Biochemist: What is the target, and where is its site?

Structural biologist: It is a PadR family transcriptional regulator from unclassified Bacillota, possibly just one domain. The site is mostly helical, with neighbouring strands and loops, and mixes aromatic and charged side chains.

Biochemist: The target sequence is: MEERFLQQLKKGVLELLVLQTICRGPTYGYELIAQLGSRSGGLFTLREGTLYPILYRLEDDGLIEAVWQQETGRAAPRKIYSATEKGREENERRLGLWAGFRTAVDHFCGEDAGHE

The starting 94-residue minibinder is: SNKGSYLAKKIVSEIVFGMLDKAEEESKELLVDLYAGFVNGFLEPDEDYEITEEEAKFLAEYFAKDAVELLKDIDPEFAKEFEKRARKIIKKAQ

Predicted complex (target, then binder):
């Protein structure tokens, strides 16, 4: 069981990382989980069920869209997510906000935040 | 910890299992596969991320939406009944 403080920090940025990852290219739930885990050095090790509310919210907001892709040996097709134009714009906006937030927090805490 | 995840599984299970015996084989196979994929994500609790009651209902709504979209191509009449039942169950869920 993770420390509550770290859990809250991860929760605050998870949707940012999900949108950013989908903006890198079309993907589906299992692959997205793998990317989150590998690209974060294991910090974000999630189950698909944890990801569902984020994916559905992004889709409902028009930031991502989905198509169904039939797979051999499966009754149900796979849902493939892609970023919309609105989603790519929002991704850039959120990443900018994050950069400013990170810099402000580092400055506040007295660490040198000279990331240039 | 598990409250929202349990609620999401409960709602989706009630929707699906309430309709399985009314489904023709192709619709049944689709629902079973969709259901298995949905609940597999909750087989091990994710103690680091708690799903709220509101999110659980949202998940169930979107599961039903996806299922209806796919069922329409197989059995439109069954898809209509599935949607009606899903809407009723989600409305009364707590």

How firm is the evidence?

Structural biologist: All structures and outcomes here are computed, so they are plausible but untested by experiment.

Biochemist: What does I51M/D73E do to the binder?

Structural biologist: It is predicted to bind far worse, with no reliable placement on the target. Loop residue Ile51 only grazes target Gly49, and Asp73 has no lasting partner, so contacts don't explain the loss.

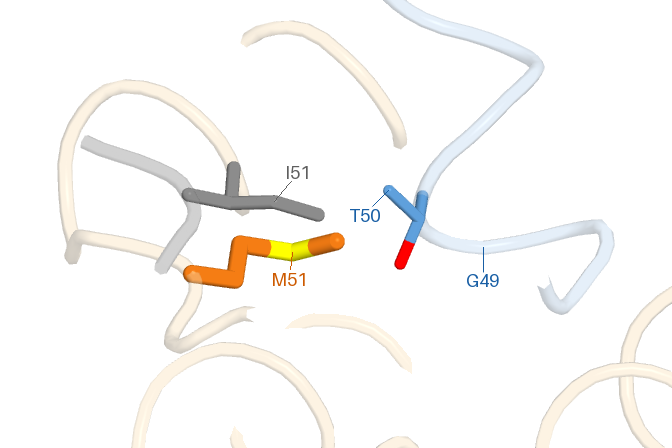
I51M near target Gly49 and Thr50, with the old side chain gray, the new one orange and target residues blue. These views use one predicted model apiece and draw its polar contacts as dashes; the discussion ignores those that don't recur across predictions.

Biochemist: And E44K/E47S?

Structural biologist: Computed binding drops sharply, leaving the pose uncertain. In the starting loop, Glu44 brushes target Arg47, and Glu47 brushes target Met1 and Gln7. A lysine might repel that arginine.

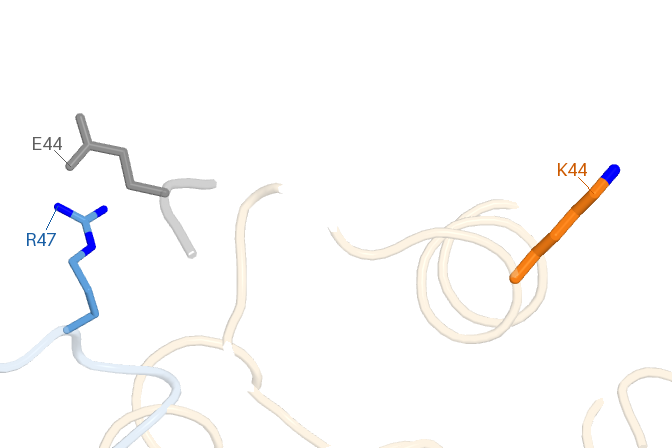
E44K overlaid on the earlier pose, beside target Arg47.

Biochemist: What about F42L/D48E/Y62D?

Structural biologist: Predicted binding is greatly reduced, and no clear complex forms. Binder Phe42 normally rests against target Gly49 and Tyr52, Asp48 against target Glu2 and Gln7, and Tyr62 against target Tyr56 and Glu59. Removing two rings and adding an acid near Glu59 could both hurt.

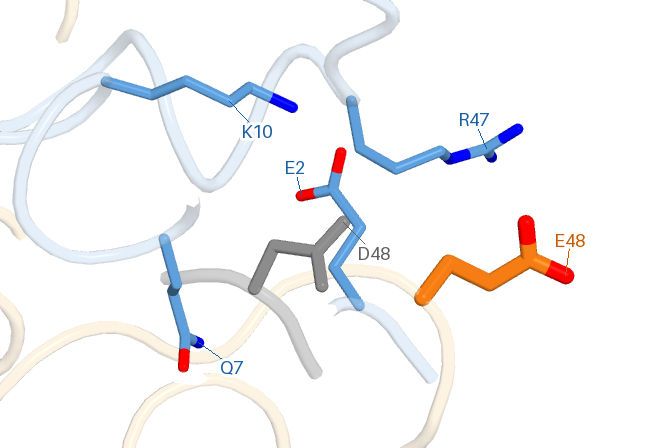
D48E overlaid on the earlier pose, with target Glu2, Gln7, Lys10 and Arg47.

Biochemist: How does L30A/D66N fare?

Structural biologist: This mutant is predicted to bind much worse and cannot be placed confidently. Binder Leu30 covers target Ala76, while Asp66 touches target Trp68 and forms a salt bridge with Lys79. Alanine has less reach, and asparagine lacks the charge.

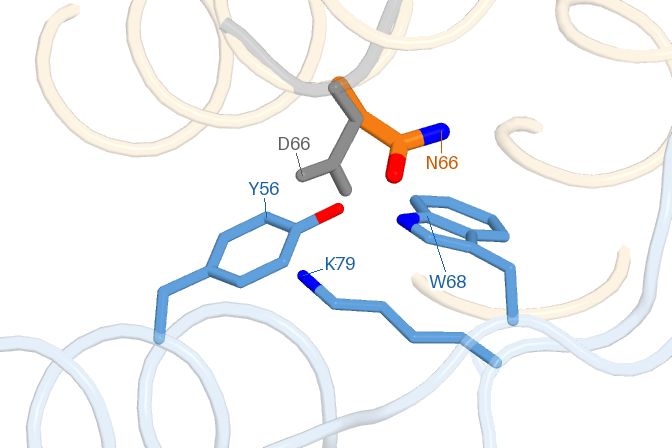
D66N overlaid on the earlier pose, with target Tyr56, Trp68 and Lys79.

Biochemist: And Y62R/D66S/L70A, in the third helix?

Structural biologist: Computed binding goes far down, with no dependable pose. Besides changing Tyr62, this removes the acid facing target Lys79 and shortens Leu70, which lies against target Trp68 and Pro77. Any of these may matter.

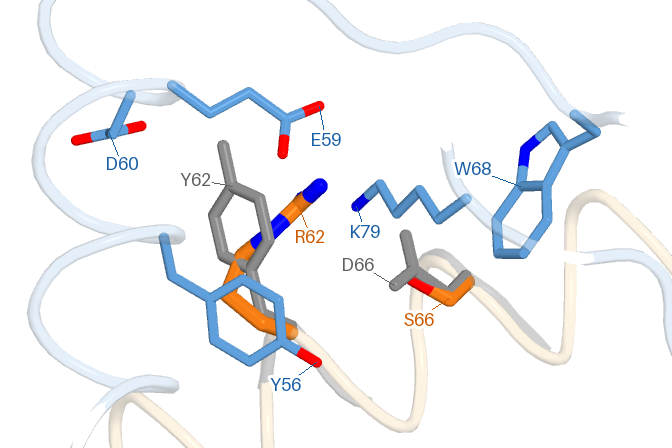
Y62R and D66S overlaid on the earlier pose, with target Tyr56, Glu59, Asp60, Trp68 and Lys79.

Biochemist: What happens with L30V/I51M?

Structural biologist: Predicted binding is strongly reduced, and the arrangement is unresolved. Valine may fall short of target Ala76. I51M has now appeared in two losses, though never alone.

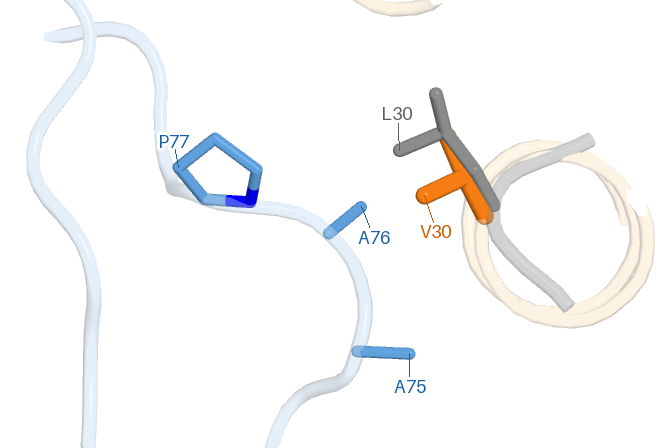
L30V near target Ala75, Ala76 and Pro77.

Biochemist: And D48E/L59Q?

Structural biologist: It is predicted to bind far worse, without a trustworthy pose. Binder Leu59 sits against target Tyr52 and Pro53, a nonpolar surface that probably suits glutamine poorly. Glu48 retains the negative charge that lay near target Glu2.

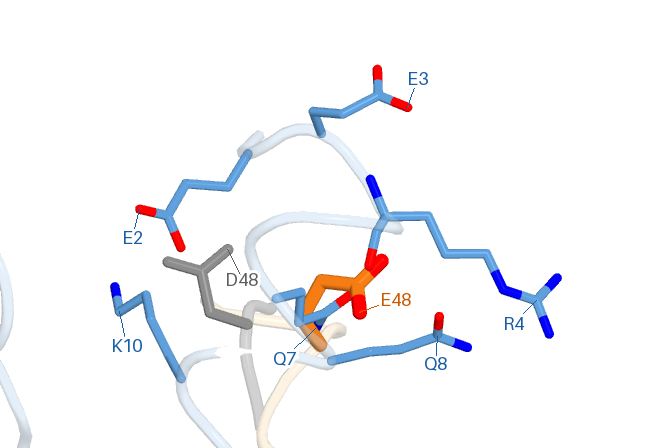
D48E overlaid on the earlier pose, with target Glu2, Glu3, Arg4, Gln7, Gln8 and Lys10.

Biochemist: What does D48R/E50D give?

Structural biologist: Computed binding falls steeply, and the placement is doubtful. Arginine should relieve the repulsion between binder Asp48 and target Glu2, and Glu50 has no regular partner, so the contacts leave this unexplained.

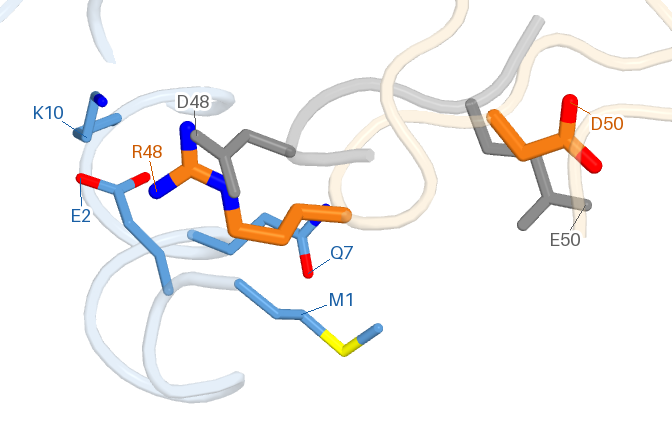
D48R and E50D overlaid on the earlier pose, with target Met1, Glu2, Gln7 and Lys10.

Biochemist: How about L30I/I51S/L59R?

Structural biologist: Predicted binding is much reduced, with no convincing complex. Binder positions 30 and 51 change beside target Ala76 and Gly49, but my main suspect is Arg59, a long, charged residue where leucine met target Tyr52 and Pro53.

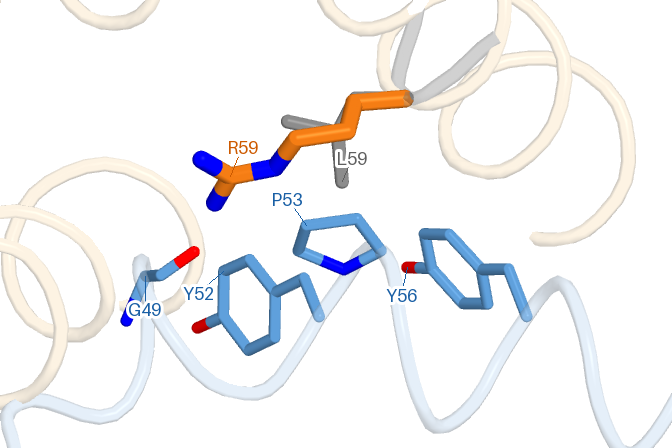
L59R overlaid on the earlier pose, with target Gly49, Tyr52, Pro53 and Tyr56.

Biochemist: And L59T/Y62K?

Structural biologist: The mutant is predicted to bind far worse and finds no settled position. Threonine brings a hydroxyl to the nonpolar patch at target Tyr52 and Pro53, while lysine replaces the ring beside target Tyr56. This pair alone cannot apportion blame.

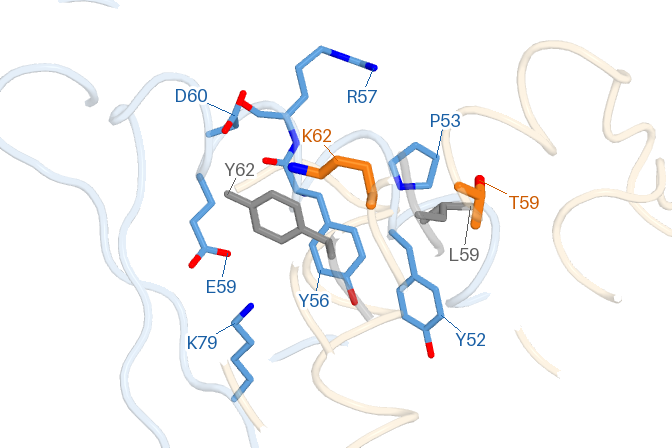
Y62K and L59T overlaid on the earlier pose, with target Tyr52, Pro53, Tyr56, Arg57, Glu59, Asp60 and Lys79.

Biochemist: What about G37S/F38T, in the second helix?

Structural biologist: Computed binding goes down heavily, and the pose becomes unreliable. Both original residues meet target Tyr52, Gly37 through a backbone hydrogen bond and Phe38 through its side chain. Serine may crowd that approach, and threonine offers little of phenylalanine's surface.

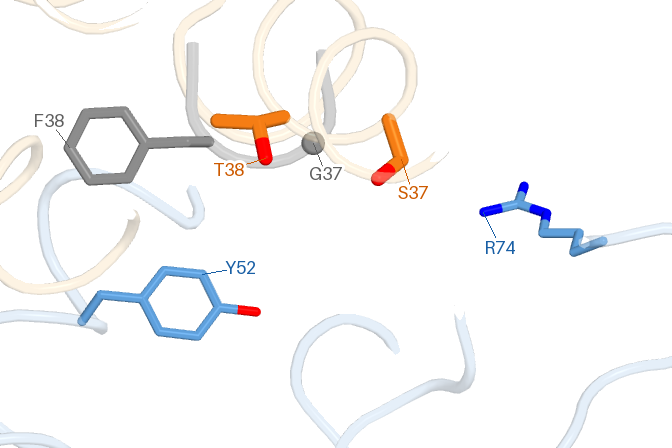
G37S and F38T near target Tyr52 and Arg74.

Biochemist: And D33A/L59V?

Structural biologist: Predicted binding is improved, making this the best design so far. Binder Ala33 loses aspartate's hydrogen bonds to the backbone of target Ala75 and Ala76 but still touches both. Val59 keeps target Tyr52 and Pro53 and adds Tyr56, although binder Asp66 now lies near the like-charged target Glu59. Valine resembles threonine in shape, suggesting that nonpolar character matters here, but neither swap is isolated.

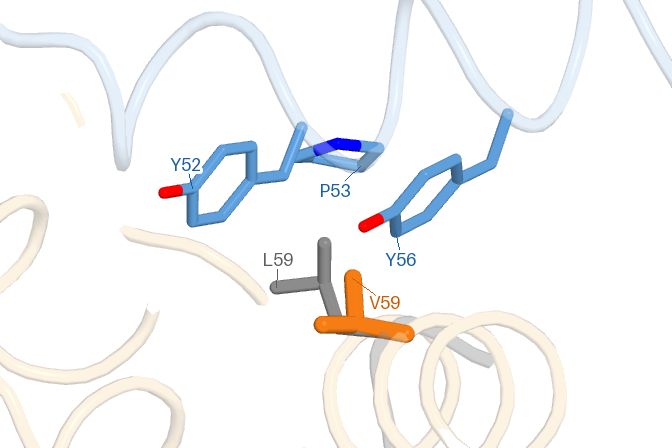
L59V with target Tyr52, Pro53 and Tyr56.

Biochemist: On that design, what does A33V/L34I/F58N do?

Structural biologist: It is predicted to bind much worse. Binder Phe58 spans target Tyr56, Arg57 and Asp60, whereas Asn58 makes no lasting contact, probably the main cost. Val33 keeps target Ala76 but loses Ala75, and Ile34 only skims Ala76.

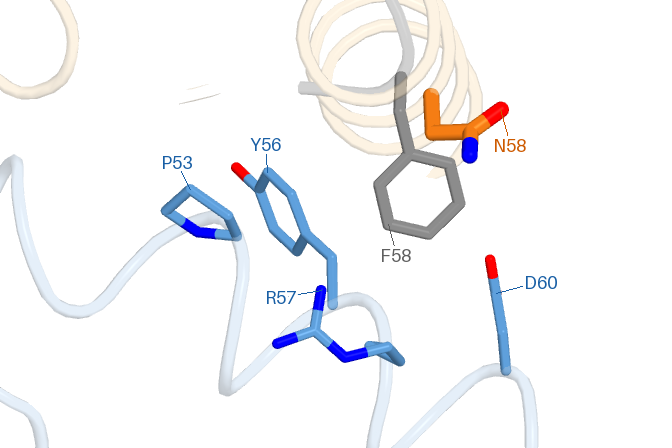
F58N with target Pro53, Tyr56, Arg57 and Asp60.

Biochemist: And E55D/Y62K?

Structural biologist: Computed binding goes up, and both swaps are kept. Binder Asp55 preserves glutamate's contact with target Pro53 and salt bridge to Arg57. Tyr62 touched target Tyr56, Glu59 and Asp60; Lys62 stays against Tyr56 and forms a salt bridge with Asp60, a plausible source of the gain. Binder Asp46 also gains a hydrogen bond to target Thr50. The earlier loss with Y62K may therefore reflect Thr59 or the different background.

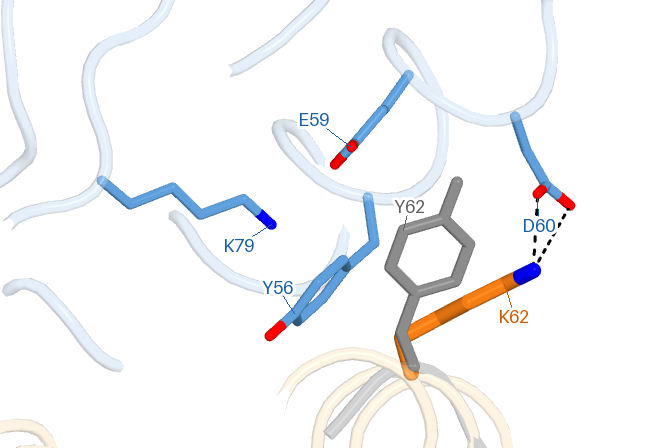
Y62K with target Tyr56, Glu59, Asp60 and Lys79.

Biochemist: What happens with L30M/D46Y/L70R?

Structural biologist: Predicted binding is greatly reduced from the best design so far. Binder Tyr46 touches target Thr45, giving up Arg47 and the hydrogen bond to Thr50. Met30 leaves target Ala76 and only grazes Pro77, while Arg70 keeps target Trp68 but loses Pro77. Contacts from binder Ala33 to target Ala75 and from Asp48 to target Gln7 also vanish.

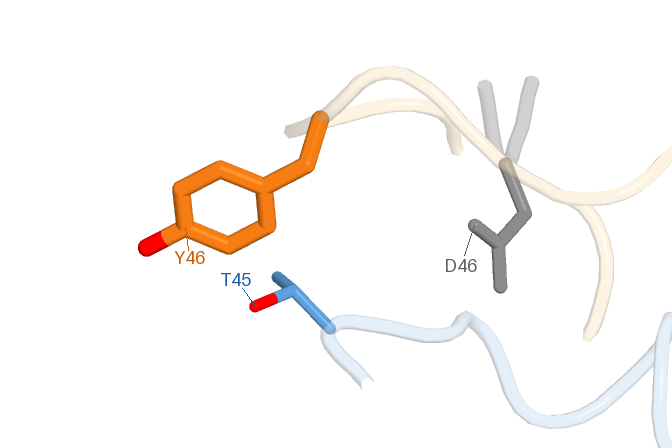
D46Y near target Thr45, with the old binder overlaid on the new pose.

Biochemist: And E44D/K62M/D66K?

Structural biologist: It is predicted to bind far worse, with no credible pose. Methionine cannot pair with target Asp60, and Lys66 puts a positive charge by target Lys79, replacing an aspartate that paired with it and hydrogen-bonded to target Tyr56. Binder Glu44 had only a glancing contact, with target Arg47.

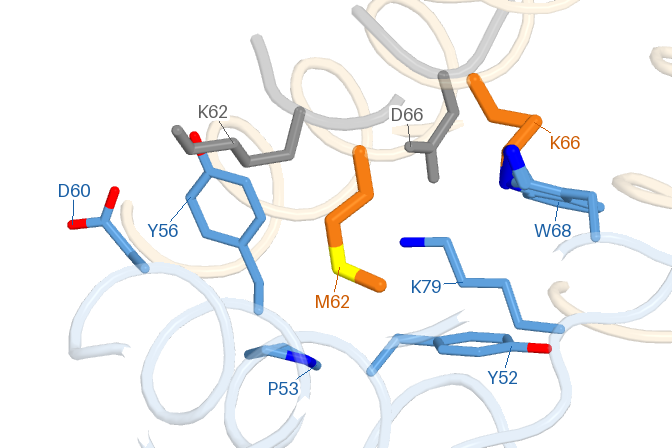
D66K and K62M with target Tyr52, Pro53, Tyr56, Asp60, Trp68 and Lys79.

Biochemist: How does L34R/F42H fare?

Structural biologist: Computed binding goes down sharply. Binder His42 retains phenylalanine's partners, target Gly49 and Tyr52, but is more polar. Arg34 trades leucine's contact with target Ala76 for faint ones with Tyr56, Trp68 and Ala76. Despite small gains elsewhere, binder Ala33, Asp55 and Val59 lose target Ala76, Pro53 and Tyr52 respectively, suggesting a looser fit.

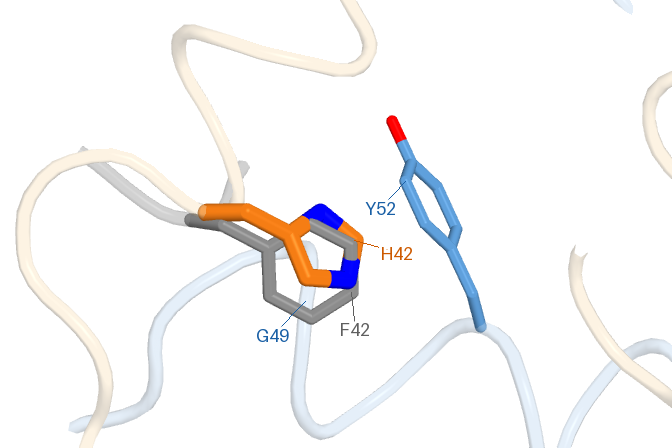
F42H with target Gly49 and Tyr52.

Biochemist: And L20I/L34M/A67L?

Structural biologist: This mutant is predicted to bind better and is retained. Binder Met34 keeps target Ala76 and adds Trp68, as a flexible, nonpolar side chain well might. Positions 20 and 67 have no persistent target contact before or after, though they could help through the binder's fold.

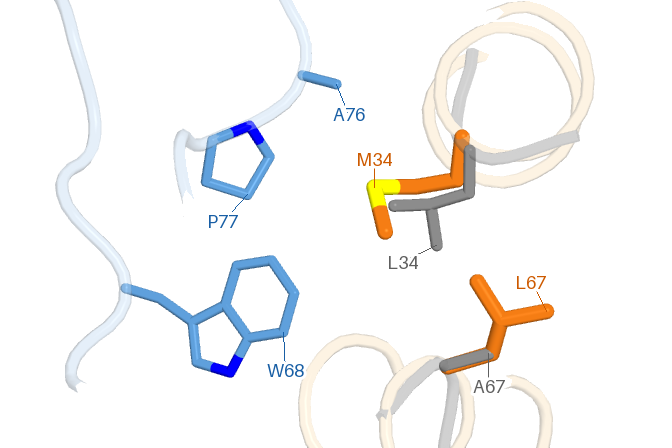
L34M and A67L with target Trp68, Ala76 and Pro77.

Biochemist: Which design is best overall?

Structural biologist: That one, carrying L20I/D33A/L34M/E55D/L59V/Y62K/A67L. It is predicted to bind far better than the start, with a confidently modelled interface.

Its sequence is: SNKGSYLAKKIVSEIVFGMIDKAEEESKELLVAMYAGFVNGFLEPDEDYEITEEDAKFVAEKFAKDLVELLKDIDPEFAKEFEKRARKIIKKAQ

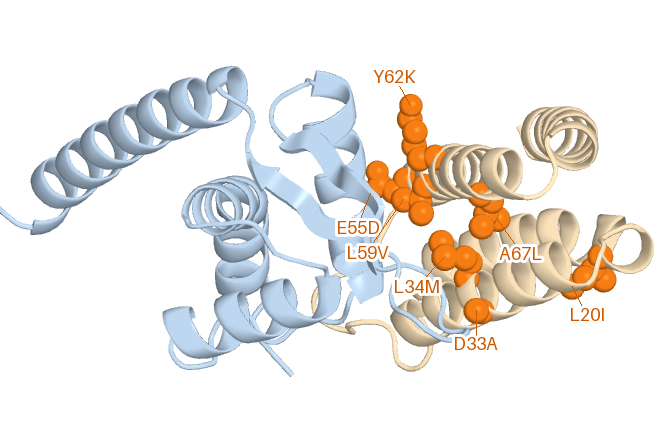
The final complex, with the target pale blue, the binder pale orange and side chains that differ from the start as orange spheres.

Biochemist: What does this target want from a binder?

Structural biologist: The predictions favor nonpolar cover for target Tyr52, Pro53 and Tyr56, supplied by aromatic Phe38, Phe42 and Phe58 and compact Val59. Binder Leu30, Ala33, Met34 and Leu70 similarly cover target Trp68, Ala76 and Pro77.

Around these, they favor a positive residue at binder position 62 for target Asp60 and an acid at 66 for target Lys79. Binder Gly41 bonds backbone to backbone with target Gly49, Asp46 hydrogen-bonds to target Arg47's backbone and to Thr50, and Tyr49 rests against target Lys10, Lys11 and Leu14.

They disfavor polar residues at binder positions 34 and 59, losing the rings at 38, 42 or 58, removing the acids at 46 or 66, and replacing Leu30 or Leu70. Every mutant combines swaps, so each of these preferences remains an inference.